Mutational analysis of an antibody Fv against MJ0905

The target is the uncharacterized protein MJ0905 from Methanocaldococcus jannaschii.

Target sequence: MSLAFIDPMIIRSLNKSKLRKKILYLLYKMYPHGIYLSEISRRVRSDPSNVLGCLKGMNGRYNGHFSLIELGLVECVERGGVKIYKLTDYGKKIVEVLKDQDSDFIESLRW

Starting Fv, with VH and VL each numbered sequentially: VH: QVQLVQSGAEVKKPGASVKVSCKASGYTFTDYYMHWVRQAPGQGLEWMGYIFPDDGLTKYNEKFKGKATMTSDTSASTAYMELSSLRSDDTAVYYCARPKNSPRGLLYWGQGTTVTVSS VL: DIVMTQSPSTLSASVGDRVTITCKASQSILRLLAWYQQKPGKAPKLLISDASSLQSGVPSRFSGSGSGTEFTLTISSLQPDDFATYFCQQYLLIPWTFGQGTKLEIK

Modelled complex:
Amino acid sequence: MSLAFIDPMIIRSLNKSKLRKKILYLLYKMYPHGIYLSEISRRVRSDPSNVLGCLKGMNGRYNGHFSLIELGLVECVERGGVKIYKLTDYGKKIVEVLKDQDSDFIESLRW
Amino acid sequence: QVQLVQSGAEVKKPGASVKVSCKASGYTFTDYYMHWVRQAPGQGLEWMGYIFPDDGLTKYNEKFKGKATMTSDTSASTAYMELSSLRSDDTAVYYCARPKNSPRGLLYWGQGTTVTVSS
Amino acid sequence: DIVMTQSPSTLSASVGDRVTITCKASQSILRLLAWYQQKPGKAPKLLISDASSLQSGVPSRFSGSGSGTEFTLTISSLQPDDFATYFCQQYLLIPWTFGQGTKLEIK
Repeated sequence: MSLAFIDPMIIRSLNKSKLRKKILYLLYKMYPHGIYLSEISRRVRSDPSNVLGCLKGMNGRYNGHFSLIELGLVECVERGGVKIYKLTDYGKKIVEVLKDQDSDFIESLRW
Repeated sequence: QVQLVQSGAEVKKPGASVKVSCKASGYTFTDYYMHWVRQAPGQGLEWMGYIFPDDGLTKYNEKFKGKATMTSDTSASTAYMELSSLRSDDTAVYYCARPKNSPRGLLYWGQGTTVTVSS
Repeated sequence: DIVMTQSPSTLSASVGDRVTITCKASQSILRLLAWYQQKPGKAPKLLISDASSLQSGVPSRFSGSGSGTEFTLTISSLQPDDFATYFCQQYLLIPWTFGQGTKLEIK
């Protein structure tokens, strides 16, 4: 699968922040398992509110991009009353393409 | 409430061109892709392409490259699709459609514009 | 291009029947499939996204299932309002493609 055939909204939305890419790659490394918000926040070294904004979006308007869940790359599941975020099969396929074909994506993973 | 209102039916001769409009209301026009889908009489649906009104970015189904030209006017919240060098097999209903909050699924549709090409 | 093939092309059924429509993709599309309902002279209406996620306002008698290459739309108890043509659509790869449609007719 080539970058040229991926929905360009995905690329546009990921290019809005390196945090979105870091979260996406973290969940890729954990696939098929999910992790909860505070653990994502700790591992990507960003406040939970910023992480949640990347995962679910901000209240209000869309600004030409979508959250990781809205793009279908990440899903939220509930286990024992706790919300867990995990990469979808689609998300895994997208990350594999980005790893192989987008050098900016790989560079964004350096902390 | 999101609405997409398309221009009226068109009857054209082979070789002519037609420009279909799709006026959007109820949302920020520049925040979403606008898609175009055609349906020939008694036939299924074909995705033709999209435009992103904010910067004019387009992507065409290869089948319609050279046939269709998608543009938009952000000041009028209106998307356009022009069909050139019309042939009888371009006779179809042409829809504009906007995705929901995700690119997955076309949630809002215009009423359709019938273009009839006959000699 | 990913080819989407629906079956059957036409289905006759009575009110109250359980109806199943199948959509096959020429390659895996994961769960990136939508279902639409279309009535004569009207634009398509989105019923289901992501193979199984019911759009708000769609009756619960509609359900979707499947992943990979095979998908189904089920109407558990057919109502008069459900006689229409149904389309599946994949959105994994551009160009996005639709199935040829299934016309659901009153018996």

All structures and binding effects described here are computed rather than measured, and may be mistaken.

1. VH D55W replaces an aspartate in CDR-H2 whose contacts are unknown, because the starting Fv cannot be placed reliably on the target. The variant ranks worse, so the starting design remains the baseline. Its placement is also uncertain, leaving open whether lost charge or added bulk is responsible.

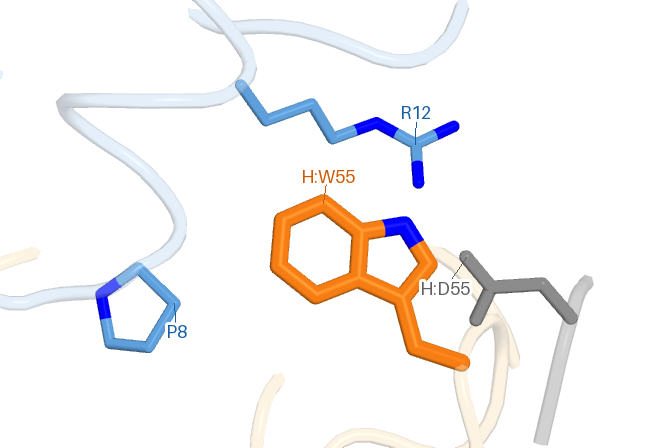
VH D55W, with the old side chain in gray, the new one in orange, and target Pro8 and Arg12 in blue. Each close-up shows one of several predicted models, with close polar atoms joined by dashes; the text counts only contacts that most of the models share.

2. VH K59L+P103L puts leucines in CDR-H2 and CDR-H3, again at positions without defined partners. Predicted binding is essentially unchanged, and neither mutation is kept. No dependable binding mode emerges from the added hydrophobic surface.

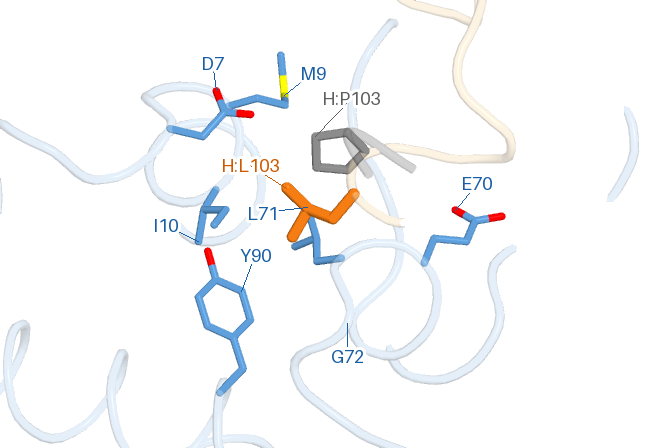
VH P103L near target Asp7, Met9, Leu71 and Tyr90.

3. VH Y33E exchanges a CDR-H1 tyrosine, its contacts likewise unresolved, for glutamate. The variant ranks level with the baseline and is set aside. With neither design clearly docked, the tie says little about the value of the ring.

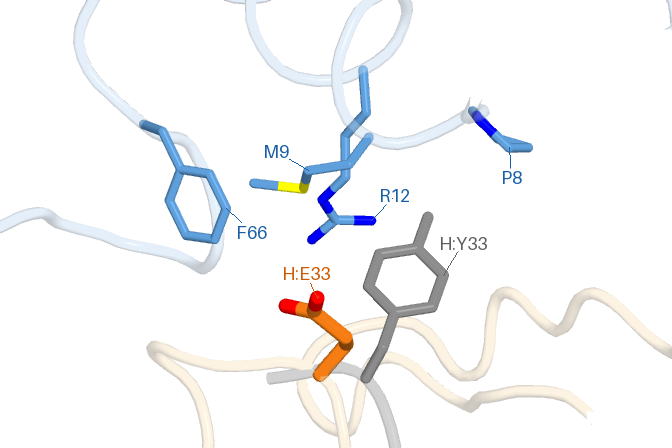
VH Y33E beside target Pro8, Met9, Arg12 and Phe66.

4. VH D31G removes the side chain of a CDR-H1 aspartate with no assignable contacts. This is predicted to boost binding, and the variant becomes the baseline. The Fv now adopts a defined position, with VH Gly31 just grazing target Tyr62 and Phe66. So little contact suggests that the benefit comes from removing an unfavorable aspartate or freeing the backbone.

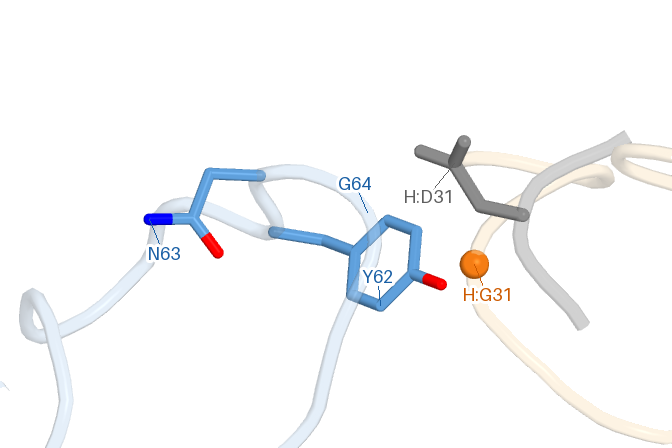
VH D31G with target Tyr62, Asn63 and Gly64.

5. VH G31M places a long, flexible side chain where glycine skims target Tyr62 and Phe66. The ranking hardly moves, and glycine stays. VH Met31 rests against target Tyr62 and hydrogen-bonds to it through its own backbone, but VH Phe52 leaves target Met9 and Arg12, so gains and losses may cancel.

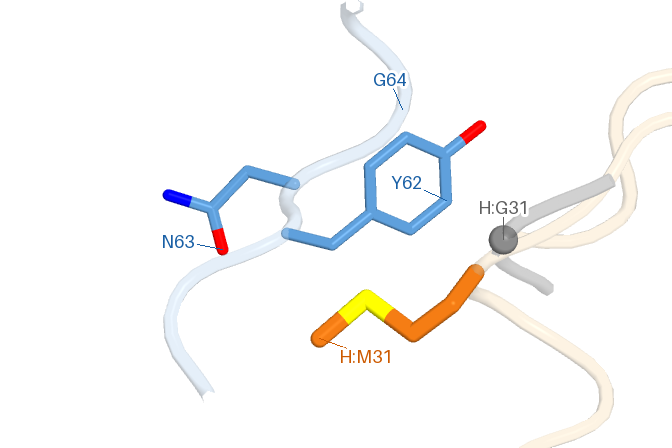
VH G31M facing target Tyr62, Asn63 and Gly64.

6. VL L93G strips a CDR-L3 side chain that lies against target Met1 and Phe5. The variant is expected to bind about as well and is not adopted. Glycine keeps only a faint contact with target Phe5. New hydrogen bonds elsewhere, including one from VH Tyr33 to target Arg12, may compensate.

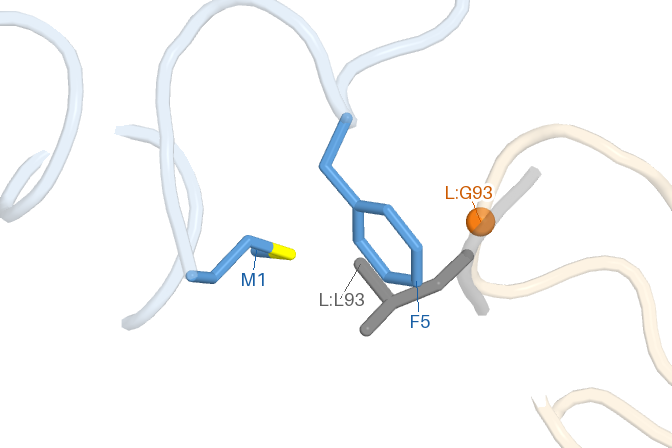
VL L93G next to target Met1 and Phe5.

7. VH G31V substitutes valine for the glycine that brushes target Tyr62 and Phe66. The mutation is predicted to weaken binding greatly and is discarded. The Fv no longer docks reliably. Because methionine is tolerated here, size alone is an unlikely cause; branching next to the backbone may be what the loop cannot accommodate.

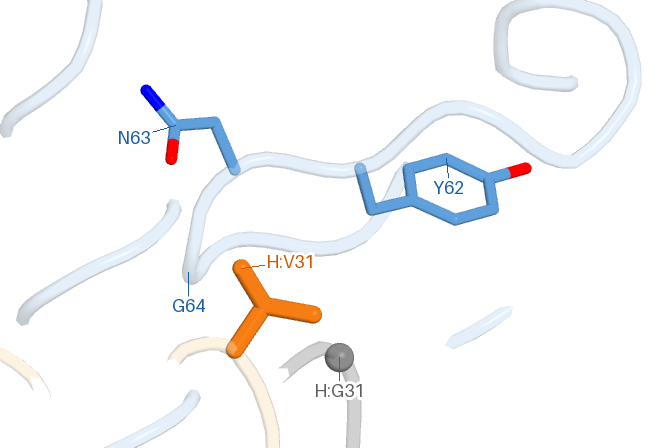
VH G31V alongside target Tyr62, Asn63 and Gly64.

8. VH T30M+P103K alters a CDR-H1 threonine in marginal contact with target Tyr62 and a CDR-H3 proline resting on target Asp7. The pair ranks worse and is dropped. VH Met30 packs against target Tyr62, while VH Lys103 reaches target Leu71 and hydrogen-bonds to Tyr90. However, VH Tyr50 and VL Trp96 lose interactions with target Asp7, and VL Ile94 loses its backbone hydrogen bond to target Phe5. These losses may outweigh the gains, though neither mutation can be blamed alone.

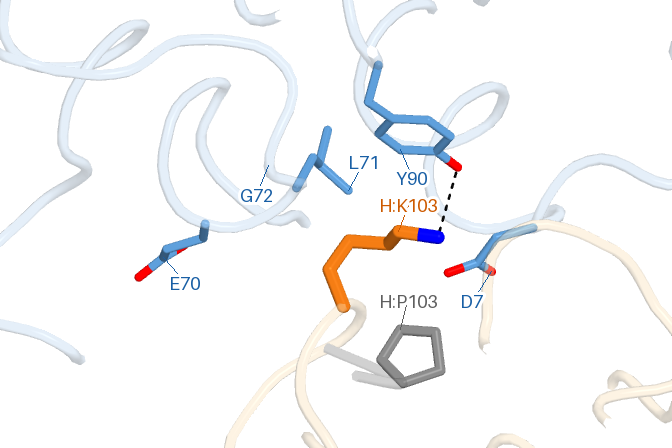
VH P103K near target Asp7, Leu71 and Tyr90, with the old binder superposed on the new pose.

9. VH F52Y adds a hydroxyl to a CDR-H2 ring that contacts target Met9, Arg12, Tyr62 and Phe66. No appreciable change in binding is predicted, and phenylalanine is retained. The tyrosine still meets target Arg12 and hydrogen-bonds to the backbone of Gly64, a gain perhaps offset as VH Tyr33 and Tyr50 lose their hydrogen bonds to target Asp7.

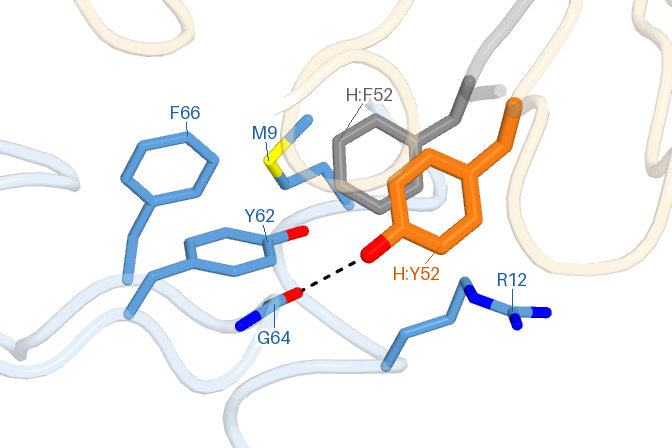
VH F52Y among target Met9, Arg12, Tyr62, Gly64 and Phe66.

10. VL I94M changes a CDR-L3 residue that touches target Phe5 and pairs with it backbone to backbone. The variant ranks about the same, leaving the baseline in place. Methionine preserves both interactions and extends to target Pro8, while hydrogen bonds to target Asp7 are lost elsewhere. The tolerance is plausible, since either residue can supply the backbone bond.

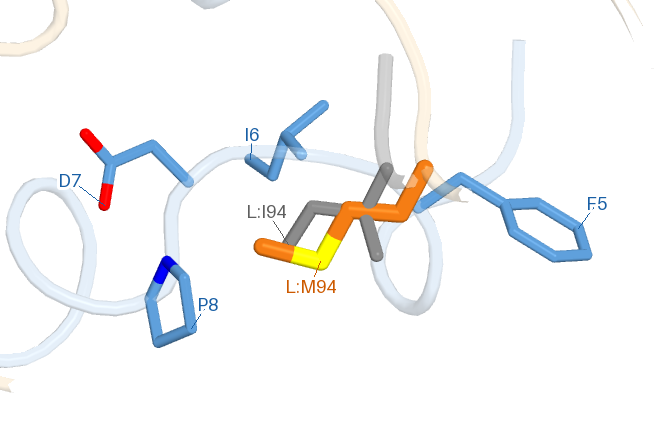
VL I94M along target Phe5, Ile6, Asp7 and Pro8.

11. VH S102P replaces a CDR-H3 serine that hydrogen-bonds to the backbone of target Glu70. The variant is expected to be a much stronger binder and becomes the baseline. Proline packs against target Phe66 and Glu70, and the Fv shifts, with VH Tyr33 trading its hydrogen bond to target Asp7 for bonds to Arg12 and the Gly64 backbone. A stiffer loop and a better nonpolar fit probably more than repay the lost serine bond.

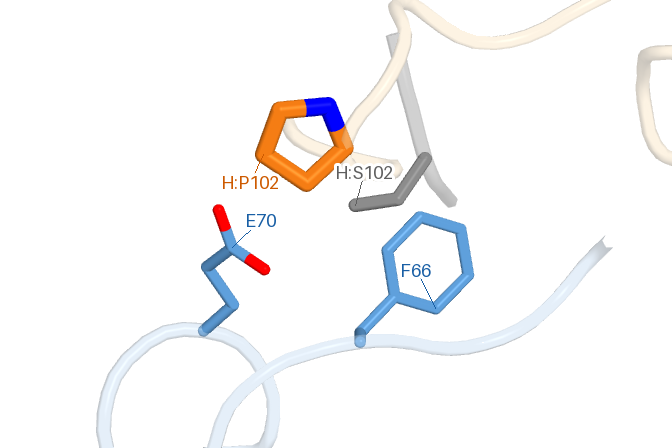
VH S102P with target Phe66 and Glu70, the old binder overlaid on the new pose.

12. VH Y33L removes the tyrosine that now contacts target Met9, Gly64 and Phe66 and hydrogen-bonds to Arg12 and the Gly64 backbone. It is predicted to diminish binding sharply and is not kept. No trustworthy placement remains. Leucine offers neither a flat ring nor a hydroxyl, which suggests that the docked Fv depends on this tyrosine in a way the poorly placed starting design, indifferent to VH Y33E, does not.

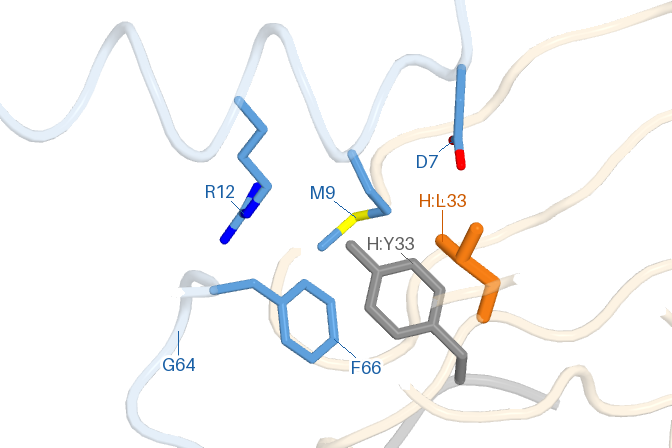
VH Y33L amid target Asp7, Met9, Arg12, Gly64 and Phe66.

13. VH L57F enlarges a CDR-H2 leucine lying against target Pro8 and Arg12. This variant ranks better and is carried forward. Phenylalanine keeps the same partners, and its flat face may suit proline and arginine better. The Fv also shifts: VL Leu30 and Leu32 gain target Tyr90, and VL Leu93 gains target Met1, while VH Tyr33 releases target Gly64. Some of the benefit may therefore arise in VL.

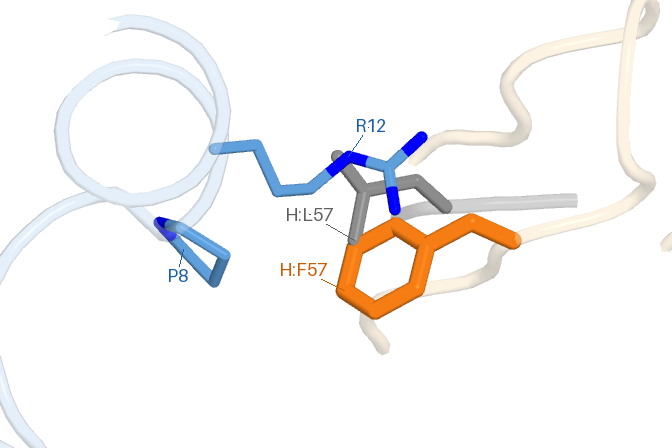
VH L57F against target Pro8 and Arg12.

14. VH P103V + VL L92F changes a CDR-H3 proline now touching target Met9 and Phe66, and a CDR-L3 leucine touching target Tyr90 and Lys93. Together they are predicted to strengthen binding, and both enter the baseline. VH Val103 meets target Leu71, VL Phe92 contacts target Met1 and Tyr90, and VL Leu30 gains target Asp89. Improved hydrophobic packing is a likely cause, but the share due to each mutation is unknown.

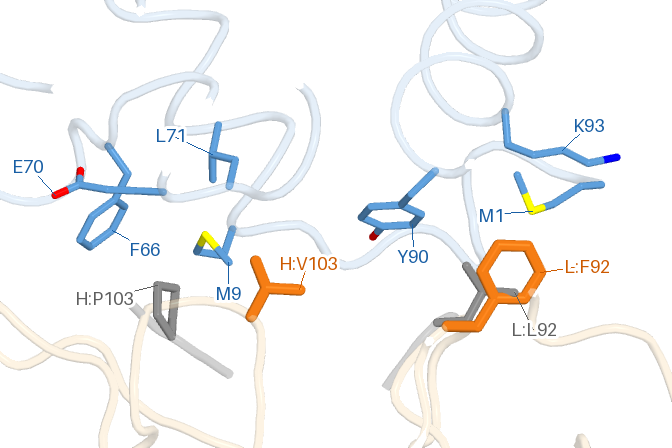
VH P103V + VL L92F with target Met1, Met9, Phe66, Leu71, Tyr90 and Lys93.

15. VH F52Y+D54Y modifies CDR-H2, where the phenylalanine now lies on target Asn63 and Gly64 and the aspartate on Asn63. Predicted binding stays much the same, and the baseline stands. VH Tyr52 contacts target Gly64 and Phe66, while VH Tyr54 covers target Asn63 and Gly64 and hydrogen-bonds to the Asn63 backbone. The contacts do not clearly explain why these additions bring no gain.

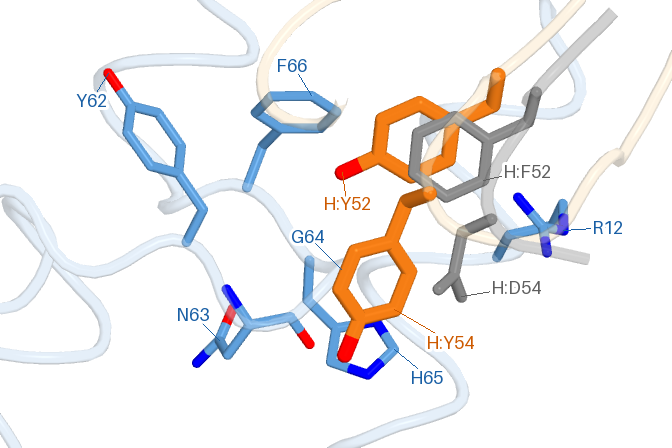
VH F52Y+D54Y beside target Arg12 and the stretch from Tyr62 to Phe66.

The best design overall is variant 14, carrying VH D31G+L57F+S102P+P103V and VL L92F. It ranks far better than the starting Fv, and its interface is modelled with confidence.

Final sequence: VH: QVQLVQSGAEVKKPGASVKVSCKASGYTFTGYYMHWVRQAPGQGLEWMGYIFPDDGFTKYNEKFKGKATMTSDTSASTAYMELSSLRSDDTAVYYCARPKNPVRGLLYWGQGTTVTVSS VL: DIVMTQSPSTLSASVGDRVTITCKASQSILRLLAWYQQKPGKAPKLLISDASSLQSGVPSRFSGSGSGTEFTLTISSLQPDDFATYFCQQYFLIPWTFGQGTKLEIK

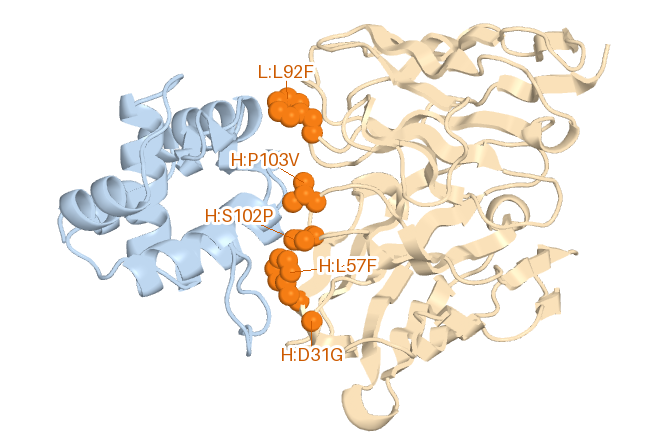
The final complex, with the target in pale blue, the binder in pale orange and the side chains changed from the start as orange spheres.

The predictions favor a largely aromatic and hydrophobic binding surface with polar anchors at target Asp7 and Arg12. VH Tyr33 packs against target Met9 and Phe66 and hydrogen-bonds to Arg12, which also receives a salt bridge from VH Asp55 and aromatic packing from VH Phe57. VH Tyr50 hydrogen-bonds to target Asp7, VL Trp96 packs against it, and the backbone of VL residue 94 pairs with target Phe5. In CDR-H3, proline is favored at VH 102, against target Phe66 and Glu70. Valine at VH 103 and phenylalanine at VL 92 are favored as a pair, covering target Leu71, Met1 and Tyr90. At VH 31, glycine or methionine serves.

The predictions argue against aspartate and especially valine at VH 31, leucine at VH 33, tryptophan at VH 55, and the combination VH T30M+P103K. They also give little reward to new contacts around target Tyr62 to Gly64 when these come at the cost of interactions elsewhere.